Scientist: The target is an HPt domain-containing protein from the bacterium Mucispirillum, and the chain here may be only one domain of it. HPt domains relay phosphoryl groups in bacterial signalling.

Target: MKVDMETLAKSTGISNIEQLKGFVNDFFTICSKDLARIPQVIEKGDNEALIRHSHNIYGAAYRLRLEDIKQAAACLVRAANNMETEKYDKLYDELAEVFTTSSLDYKETA

The binder is an antibody Fv, with heavy chain HC and light chain LC, each numbered straight along the chain as shown.

Starting binder: VH: QVQLVQSGAELKKPGSSVKVSCKASGYTSTLKGANWVKQAPGQGLEWIGRIDTRTGKTHYNQDFKDKATLTVDKSTNTAYMELSSLRSEDTAVYYCARWRGYYLFDWGQGTLVTVSS VL: DIQMTQSPSTLSASVGDRVTITCKASENVDDDLSWYQQKPGKAPKLLIYGAIILRTGVPSRFSGSGSGTDFTLTISSLQPDDFATYYCGQSENTEITFGQGTKVEVK

Structure prediction before any mutation:
């Protein structure tokens, strides 16, 4: 997704652009650690950890109105809550794609 | 587990072009991100670029922007790299690799391209 | 471009040795660092991602450490299967860059 500071300022209600940039930077830095853990926890069958890491990304994306990331994370959280293990790899790949492309696009434009 | 199978070795003359394929198997969804890496004989790894197969968006190493063209065929789950205006320094093994959360989790077996007169 | 510098370029070691390979980034890459193993005639194989996370199936004698600019790959007790070339790679920016490689060879 495109991370446009003007659009995010409007949707979040955060008018201080420097502060908003700080929150977006922190989101990508912190949540990239959760994203990195997910392949391992899927392979180990640690469903509790899968829920925790995917929910952390979901909650942070929700608060920052990062809608495409939020939606991809929500799909993985829902699948994990329902124990739909056959969906995990595909839903992770969708989350990882939108997260990484958004992060790199943001860094290019910042 | 995803398996990436590349097209076979190529022997080319200077000035010609080559198109290397990379097909994902054992994974039923569309190949999401394909990266290409060059390894010249006895040398290290050099990233060429990547293509996002969902959007067709490409990112190139500046050193390869006039050398390589990345494409994808979603219907066959196959990524392609075309190298143009081949020169002897293009002689290398070329790998495709699957992008997954910032990391190259799965690699093809490599395709040797030899450029000689 | 972020440059990755590995040290040493070549390392002679014996089975049972503790092996340490370092990778230094020219600028902060947070923990977006990976380690790859490559044997002659074979594709690189991802060992470690996120600086410290072992890929499933990688032996526990391998470990990664570091963040920011300074990273280390450690093999606690070298085995015959570990003689190979090792590369670090970073993906913090749009481009991926690799270290020049470290060849671990029989002493």

What does the site look like?

Colleague: It is a helical surface rich in acid. D89, D93, E94, E97 and D105 face HC, whose R98 and R100 are modelled in salt bridges with D93. Between the charges lie greasier spots, L35, F99 and L104, with HC Y102 against F99. LC covers A36, R37, Q40 and E43, and its E92 pairs with K107. Every structure and every effect on binding here is computed by scoring modelled interfaces; none is measured.

Scientist: The first candidate combines HC Y27A (CDR-H1), HC G101Y (CDR-H3) and LC D32E (CDR-L1). How does it do?

Colleague: Predicted binding is far weaker, so the parent sequence stays. Y27 hydrogen-bonds to target D93, and alanine cannot. G101 sits close to L35, Y92, A96 and T100, where tyrosine adds bulk, while LC D32 only grazes S32. The variant has no reliable modelled pose, and the three mutations can't be separated.

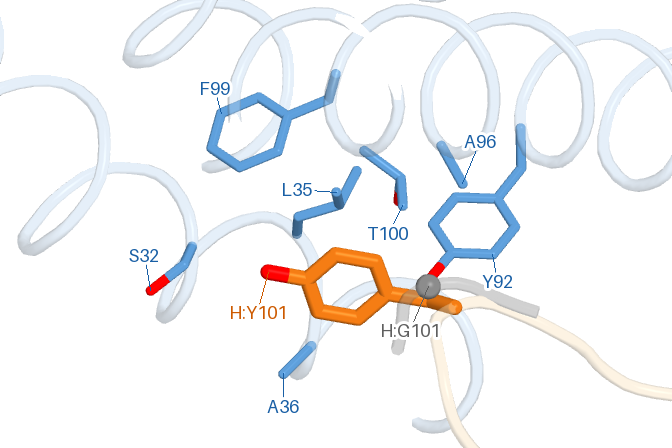
HC G101Y, with the old side chain in gray, the new one in orange and target residues including L35, Y92 and A96 in blue. Here and below, any dashes link polar atoms that lie close in one sampled model; only those that persist from model to model count as bonds in the text.

Scientist: Next, against the same parent: HC S29I (CDR-H1), HC R100Y (CDR-H3) and LC D31P (CDR-L1).

Colleague: This candidate comes out far behind in the prediction and is dropped. R100 makes salt bridges with target D89 and D93 and lies against Y92. Tyrosine carries no positive charge, which may be part of the problem. S29 has no steady contact and LC D31 is only near K33, but the group was tested together and its pose is unreliable.

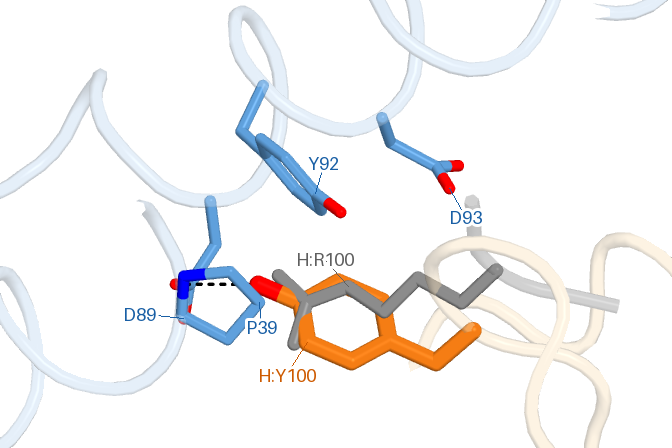
HC R100Y beside target residues D89, Y92 and D93.

Scientist: What about LC D31T alone?

Colleague: Predicted affinity is about unchanged, and the parent sequence is kept. T31 stays at the edge of target K33, much as D31 did. Elsewhere in the model, LC D30 gains a salt bridge with K33 and LC T94 gains contact with L104, while LC T56 loses its hydrogen bond to E43. Those shifts may roughly cancel.

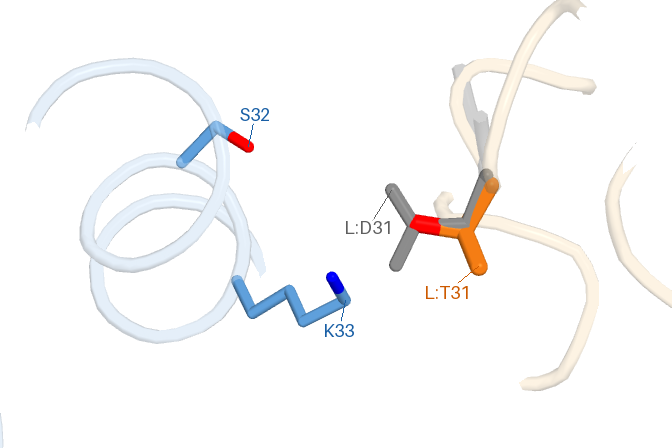
LC D31T near target residues S32 and K33.

Scientist: Then LC T94Q, in CDR-L3, with D31 back in place?

Colleague: It is computed to be favorable, and it becomes the parent sequence. T94 only brushes L104 and E108. The Q94 side chain hydrogen-bonds to the backbone of L104 and to D105, and also lies against L104; HC Y102 gains contact with L104 too. The likely reason is that glutamine is longer than threonine and has a polar end.

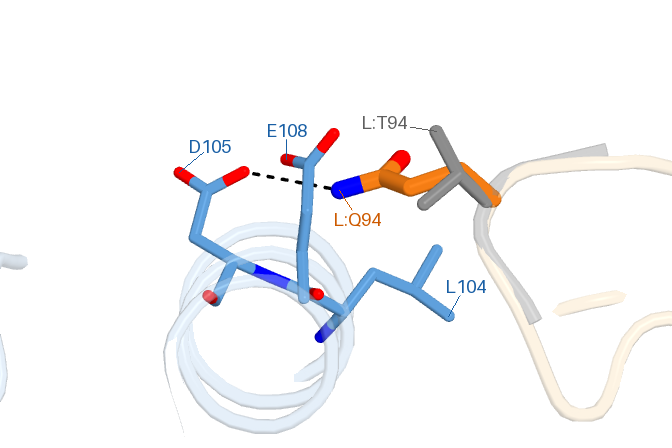
LC T94Q with target residues L104, D105 and E108.

Scientist: On that new parent, HC R98N (CDR-H3), LC Y49N (framework) and LC E92R (CDR-L3) go in together.

Colleague: The combination is computed to be strongly unfavorable, so the parent stands. R98 has a salt bridge with target D93, the Y49 side chain hydrogen-bonds to the backbone of Q40, and E92 pairs with K107. Asparagine at 98 gives up a charge, and arginine at 92 would put like charge near K107. Either could hurt; with no dependable pose, the blame can't be divided.

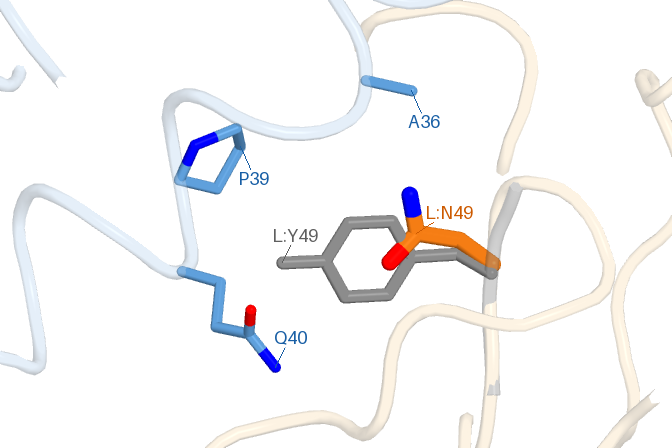
LC Y49N laid onto the earlier design's pose, with target residues A36, P39 and Q40.

Scientist: And HC Y102D with LC E92Y, both in the third CDR loops?

Colleague: Predicted affinity decreases sharply, and neither mutation is kept. Y102 rests against F99, T100 and L104 and hydrogen-bonds to S103. Aspartate is small and charged, a poor match for the greasy part of that surface. E92Y also gives up the charge that pairs with K107. The pose is not trustworthy, so this pair alone can't say which change matters more.

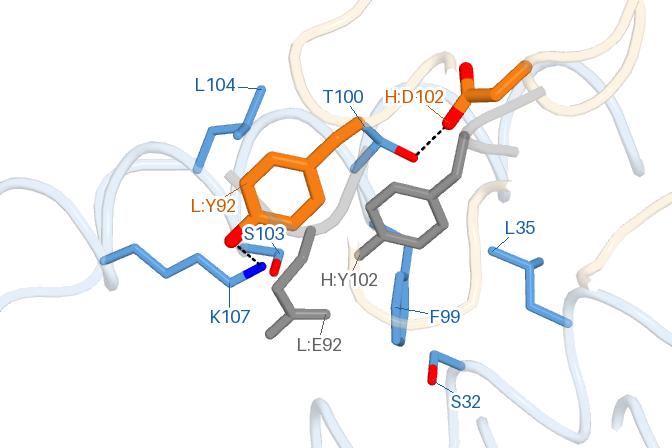
HC Y102D and LC E92Y with target residues including F99, L104 and K107.

Scientist: The next candidate has HC H59N (CDR-H2), HC G101D (CDR-H3) and LC T56S (CDR-L2).

Colleague: It falls far behind the parent sequence in the prediction and is set aside. H59 is only marginally in contact with target D105, and T56 lies against E43. G101 is close to L35, Y92, A96 and T100, so aspartate brings both size and charge to a mostly nonpolar spot. That is a plausible cause, not an isolated one, and the model settles on no clear pose.

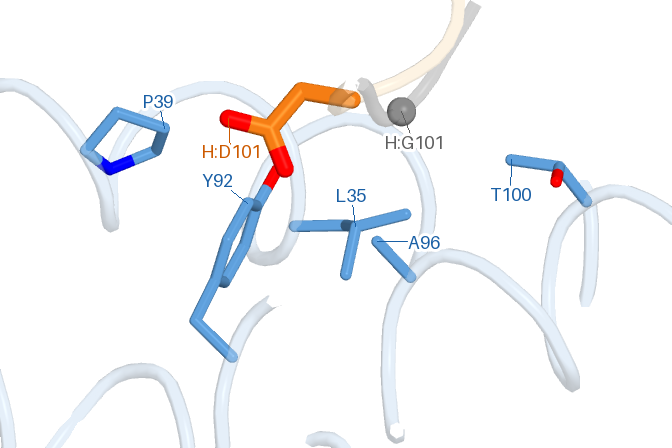
HC G101D laid onto the earlier design's pose, with target residues L35, Y92, A96 and T100.

Scientist: Does HC G101Y fare differently on its own?

Colleague: No, predicted binding is again much weaker, and G101 remains. Y101 does gain contact with target L35, A36, Y92 and A96, but the whole pose shifts. HC R54 loses its packing against E97, K57 its salt bridge with D105, and Y102 its contact with F99. The side chain is probably too large for this position, costing more contacts than it brings.

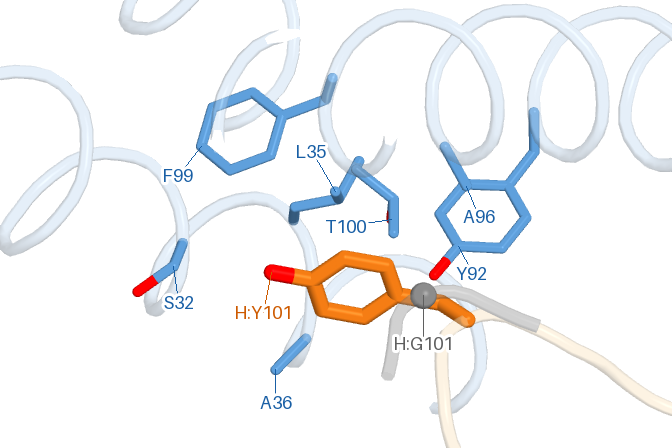
HC G101Y with target residues L35, A36, Y92 and A96.

Scientist: HC K57R, in CDR-H2, keeps the positive charge. Is that enough?

Colleague: Apparently not: it is computed to be highly unfavorable, and K57 stays. Lysine forms a salt bridge with target D105, whereas arginine is left with only slight contact there. The backbone hydrogen bond from LC E92 to K107 also disappears. Arginine's bulkier end group may not fit where lysine does.

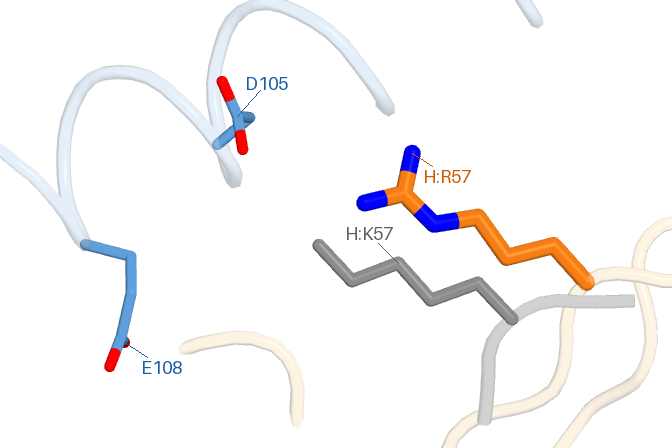
HC K57R near target residues D105 and E108.

Scientist: Now HC Y102F, LC D31T and LC E92Y together, still on the T94Q parent.

Colleague: This one comes out ahead in the prediction, and all three mutations carry forward. F102 gives up the hydrogen bond to S103 but keeps its ring against F99, T100 and L104, and adds L35. Y92 trades the salt bridge with K107 for packing, keeping its backbone hydrogen bond there. LC D32 picks up a salt bridge with K107, while Q94 loses its bond to the L104 backbone. An aromatic, uncharged residue plausibly suits 102, though the gain belongs to the group.

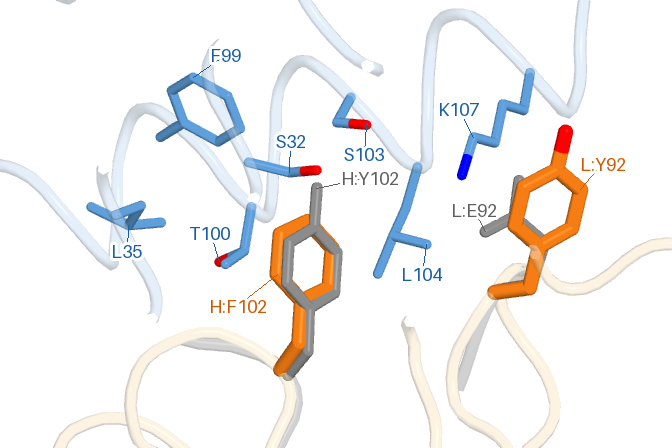
HC Y102F and LC E92Y with target residues including L35, F99, L104 and K107.

Scientist: From this parent, HC D52H (CDR-H2) is paired with LC Y92E, which restores the original glutamate.

Colleague: Predicted affinity drops by a large margin, so D52 and Y92 are retained. H52 gains packing against target T101, and E92 regains its salt bridge with K107 but loses the backbone hydrogen bond and the packing. Those contacts don't account for so large a loss, and the two mutations aren't separated.

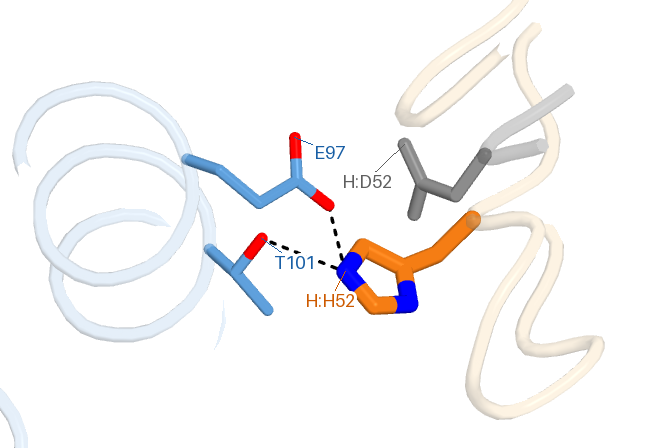
HC D52H with target residues E97 and T101.

Scientist: HC R50Q (CDR-H2) with LC T31N (CDR-L1)?

Colleague: That pair is much worse in the prediction, and the parent sequence holds. R50 only skims L104, and Q50 has no steady contact at all. N31 actually gains a hydrogen bond to target S32, while HC F102 loses its contact with S103. Losing a positive charge near an acidic surface may contribute, but the contacts leave most of the drop unexplained.

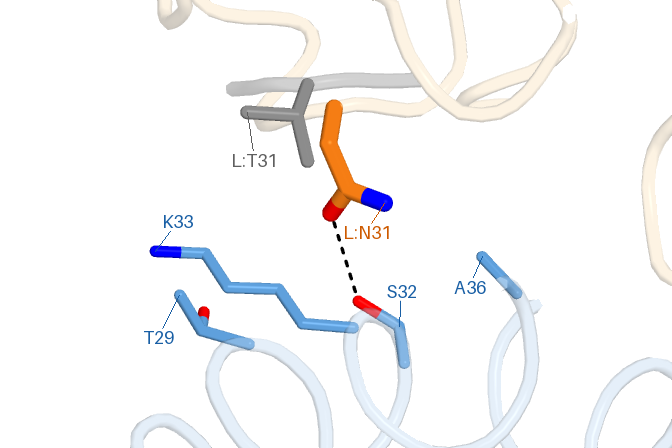
LC T31N near target residues S32 and K33.

Scientist: And HC D52Y by itself?

Colleague: Predicted binding is far weaker here as well, so D52 stays. Y52 looks busy, packing against target E97 and T101 and hydrogen-bonding to T100. Yet HC K32 loses its salt bridge with E97, and F102 loses contact with S103 and L104. The larger side chain probably disturbs its neighbours.

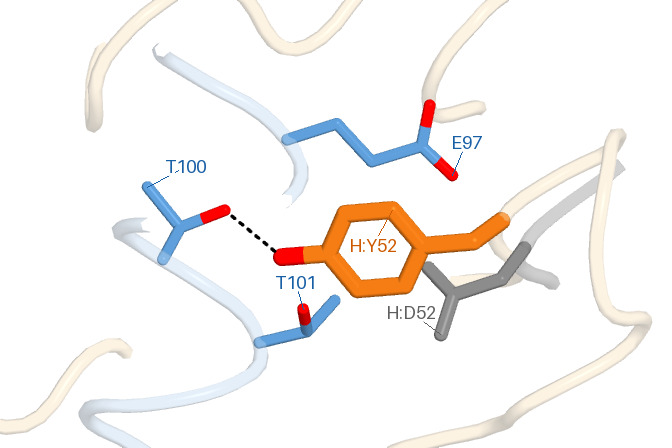
HC D52Y with target residues E97, T100 and T101.

Scientist: Next come HC K32Y and LC D32H, each in its chain's first CDR.

Colleague: The pair is computed to be favorable and becomes the parent sequence. Two salt bridges go, HC K32 with target E97 and LC D32 with K107. In exchange, Y32 packs across D93, E94 and E97, while H32 makes only slight contact with S32 and K107. The tyrosine's broad ring may repay the lost charge, but the two mutations were not tested apart.

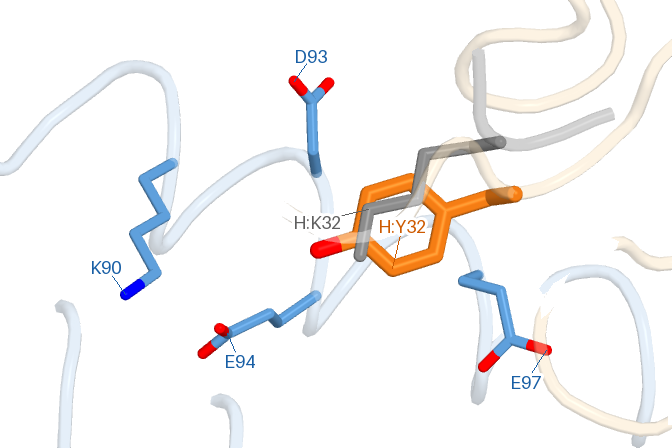
HC K32Y with target residues D93, E94 and E97.

Scientist: Last, HC G101V on that parent, a smaller side chain than tyrosine.

Colleague: It is computed to be unfavorable, by a clear margin, and G101 is kept. V101 packs against target L35, and LC Y49 gains contact with A36, but HC F102 loses L35. Even moderate bulk seems to displace a useful neighbour.

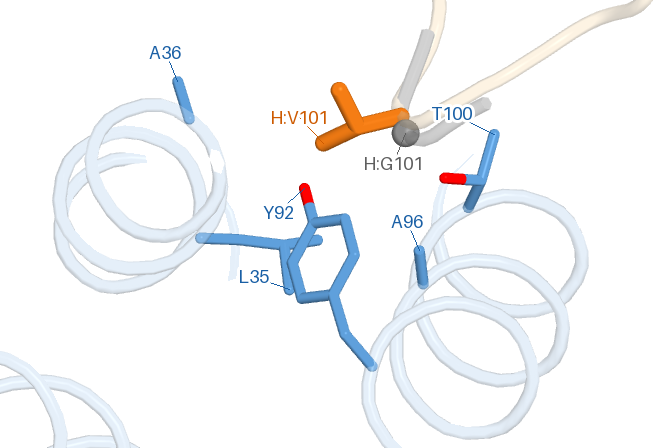
HC G101V with target residues L35, A36, Y92 and A96.

Scientist: So which sequence is the overall best?

Colleague: The parent from the K32Y and D32H step. It carries HC K32Y and Y102F, and LC D31T, D32H, E92Y and T94Q, and its predicted binding is far stronger than the starting design's.

Final binder: VH: QVQLVQSGAELKKPGSSVKVSCKASGYTSTLYGANWVKQAPGQGLEWIGRIDTRTGKTHYNQDFKDKATLTVDKSTNTAYMELSSLRSEDTAVYYCARWRGFYLFDWGQGTLVTVSS VL: DIQMTQSPSTLSASVGDRVTITCKASENVDTHLSWYQQKPGKAPKLLIYGAIILRTGVPSRFSGSGSGTDFTLTISSLQPDDFATYYCGQSYNQEITFGQGTKVEVK

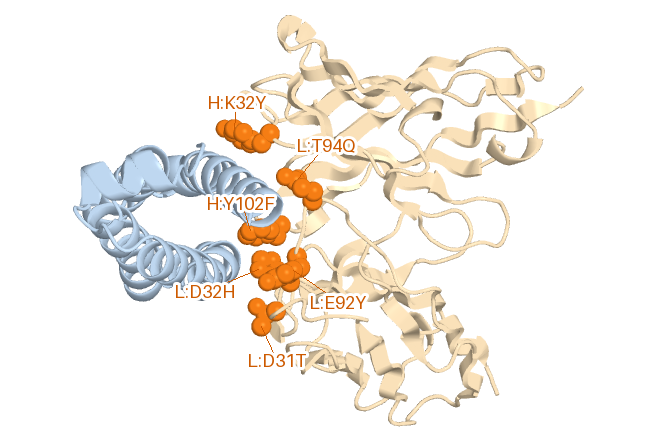
The whole final complex, with the target in pale blue, the binder in pale orange and the side chains that differ from the start as orange spheres.

Scientist: What does this target want from a binder?

Colleague: The predictions favor positive charge facing the acidic helices. HC K57 is the best-supported case, since even arginine does worse there; R98 and R100 look important too, but were changed only within groups. They favor an aromatic residue at HC 102, against L35, F99 and L104, and a long polar one at LC 94, where glutamine's gain was seen alone. Tyrosine at HC 32 and LC 92 looks good, though only in combinations.

What they advise against is any side chain at HC 101, where tyrosine and valine each fail alone and aspartate fails in a group. They also favor keeping HC D52, despite its like charge near E97: tyrosine fails there alone, and histidine fails alongside another mutation. A new contact is no guarantee of stronger predicted binding if neighbouring ones are lost.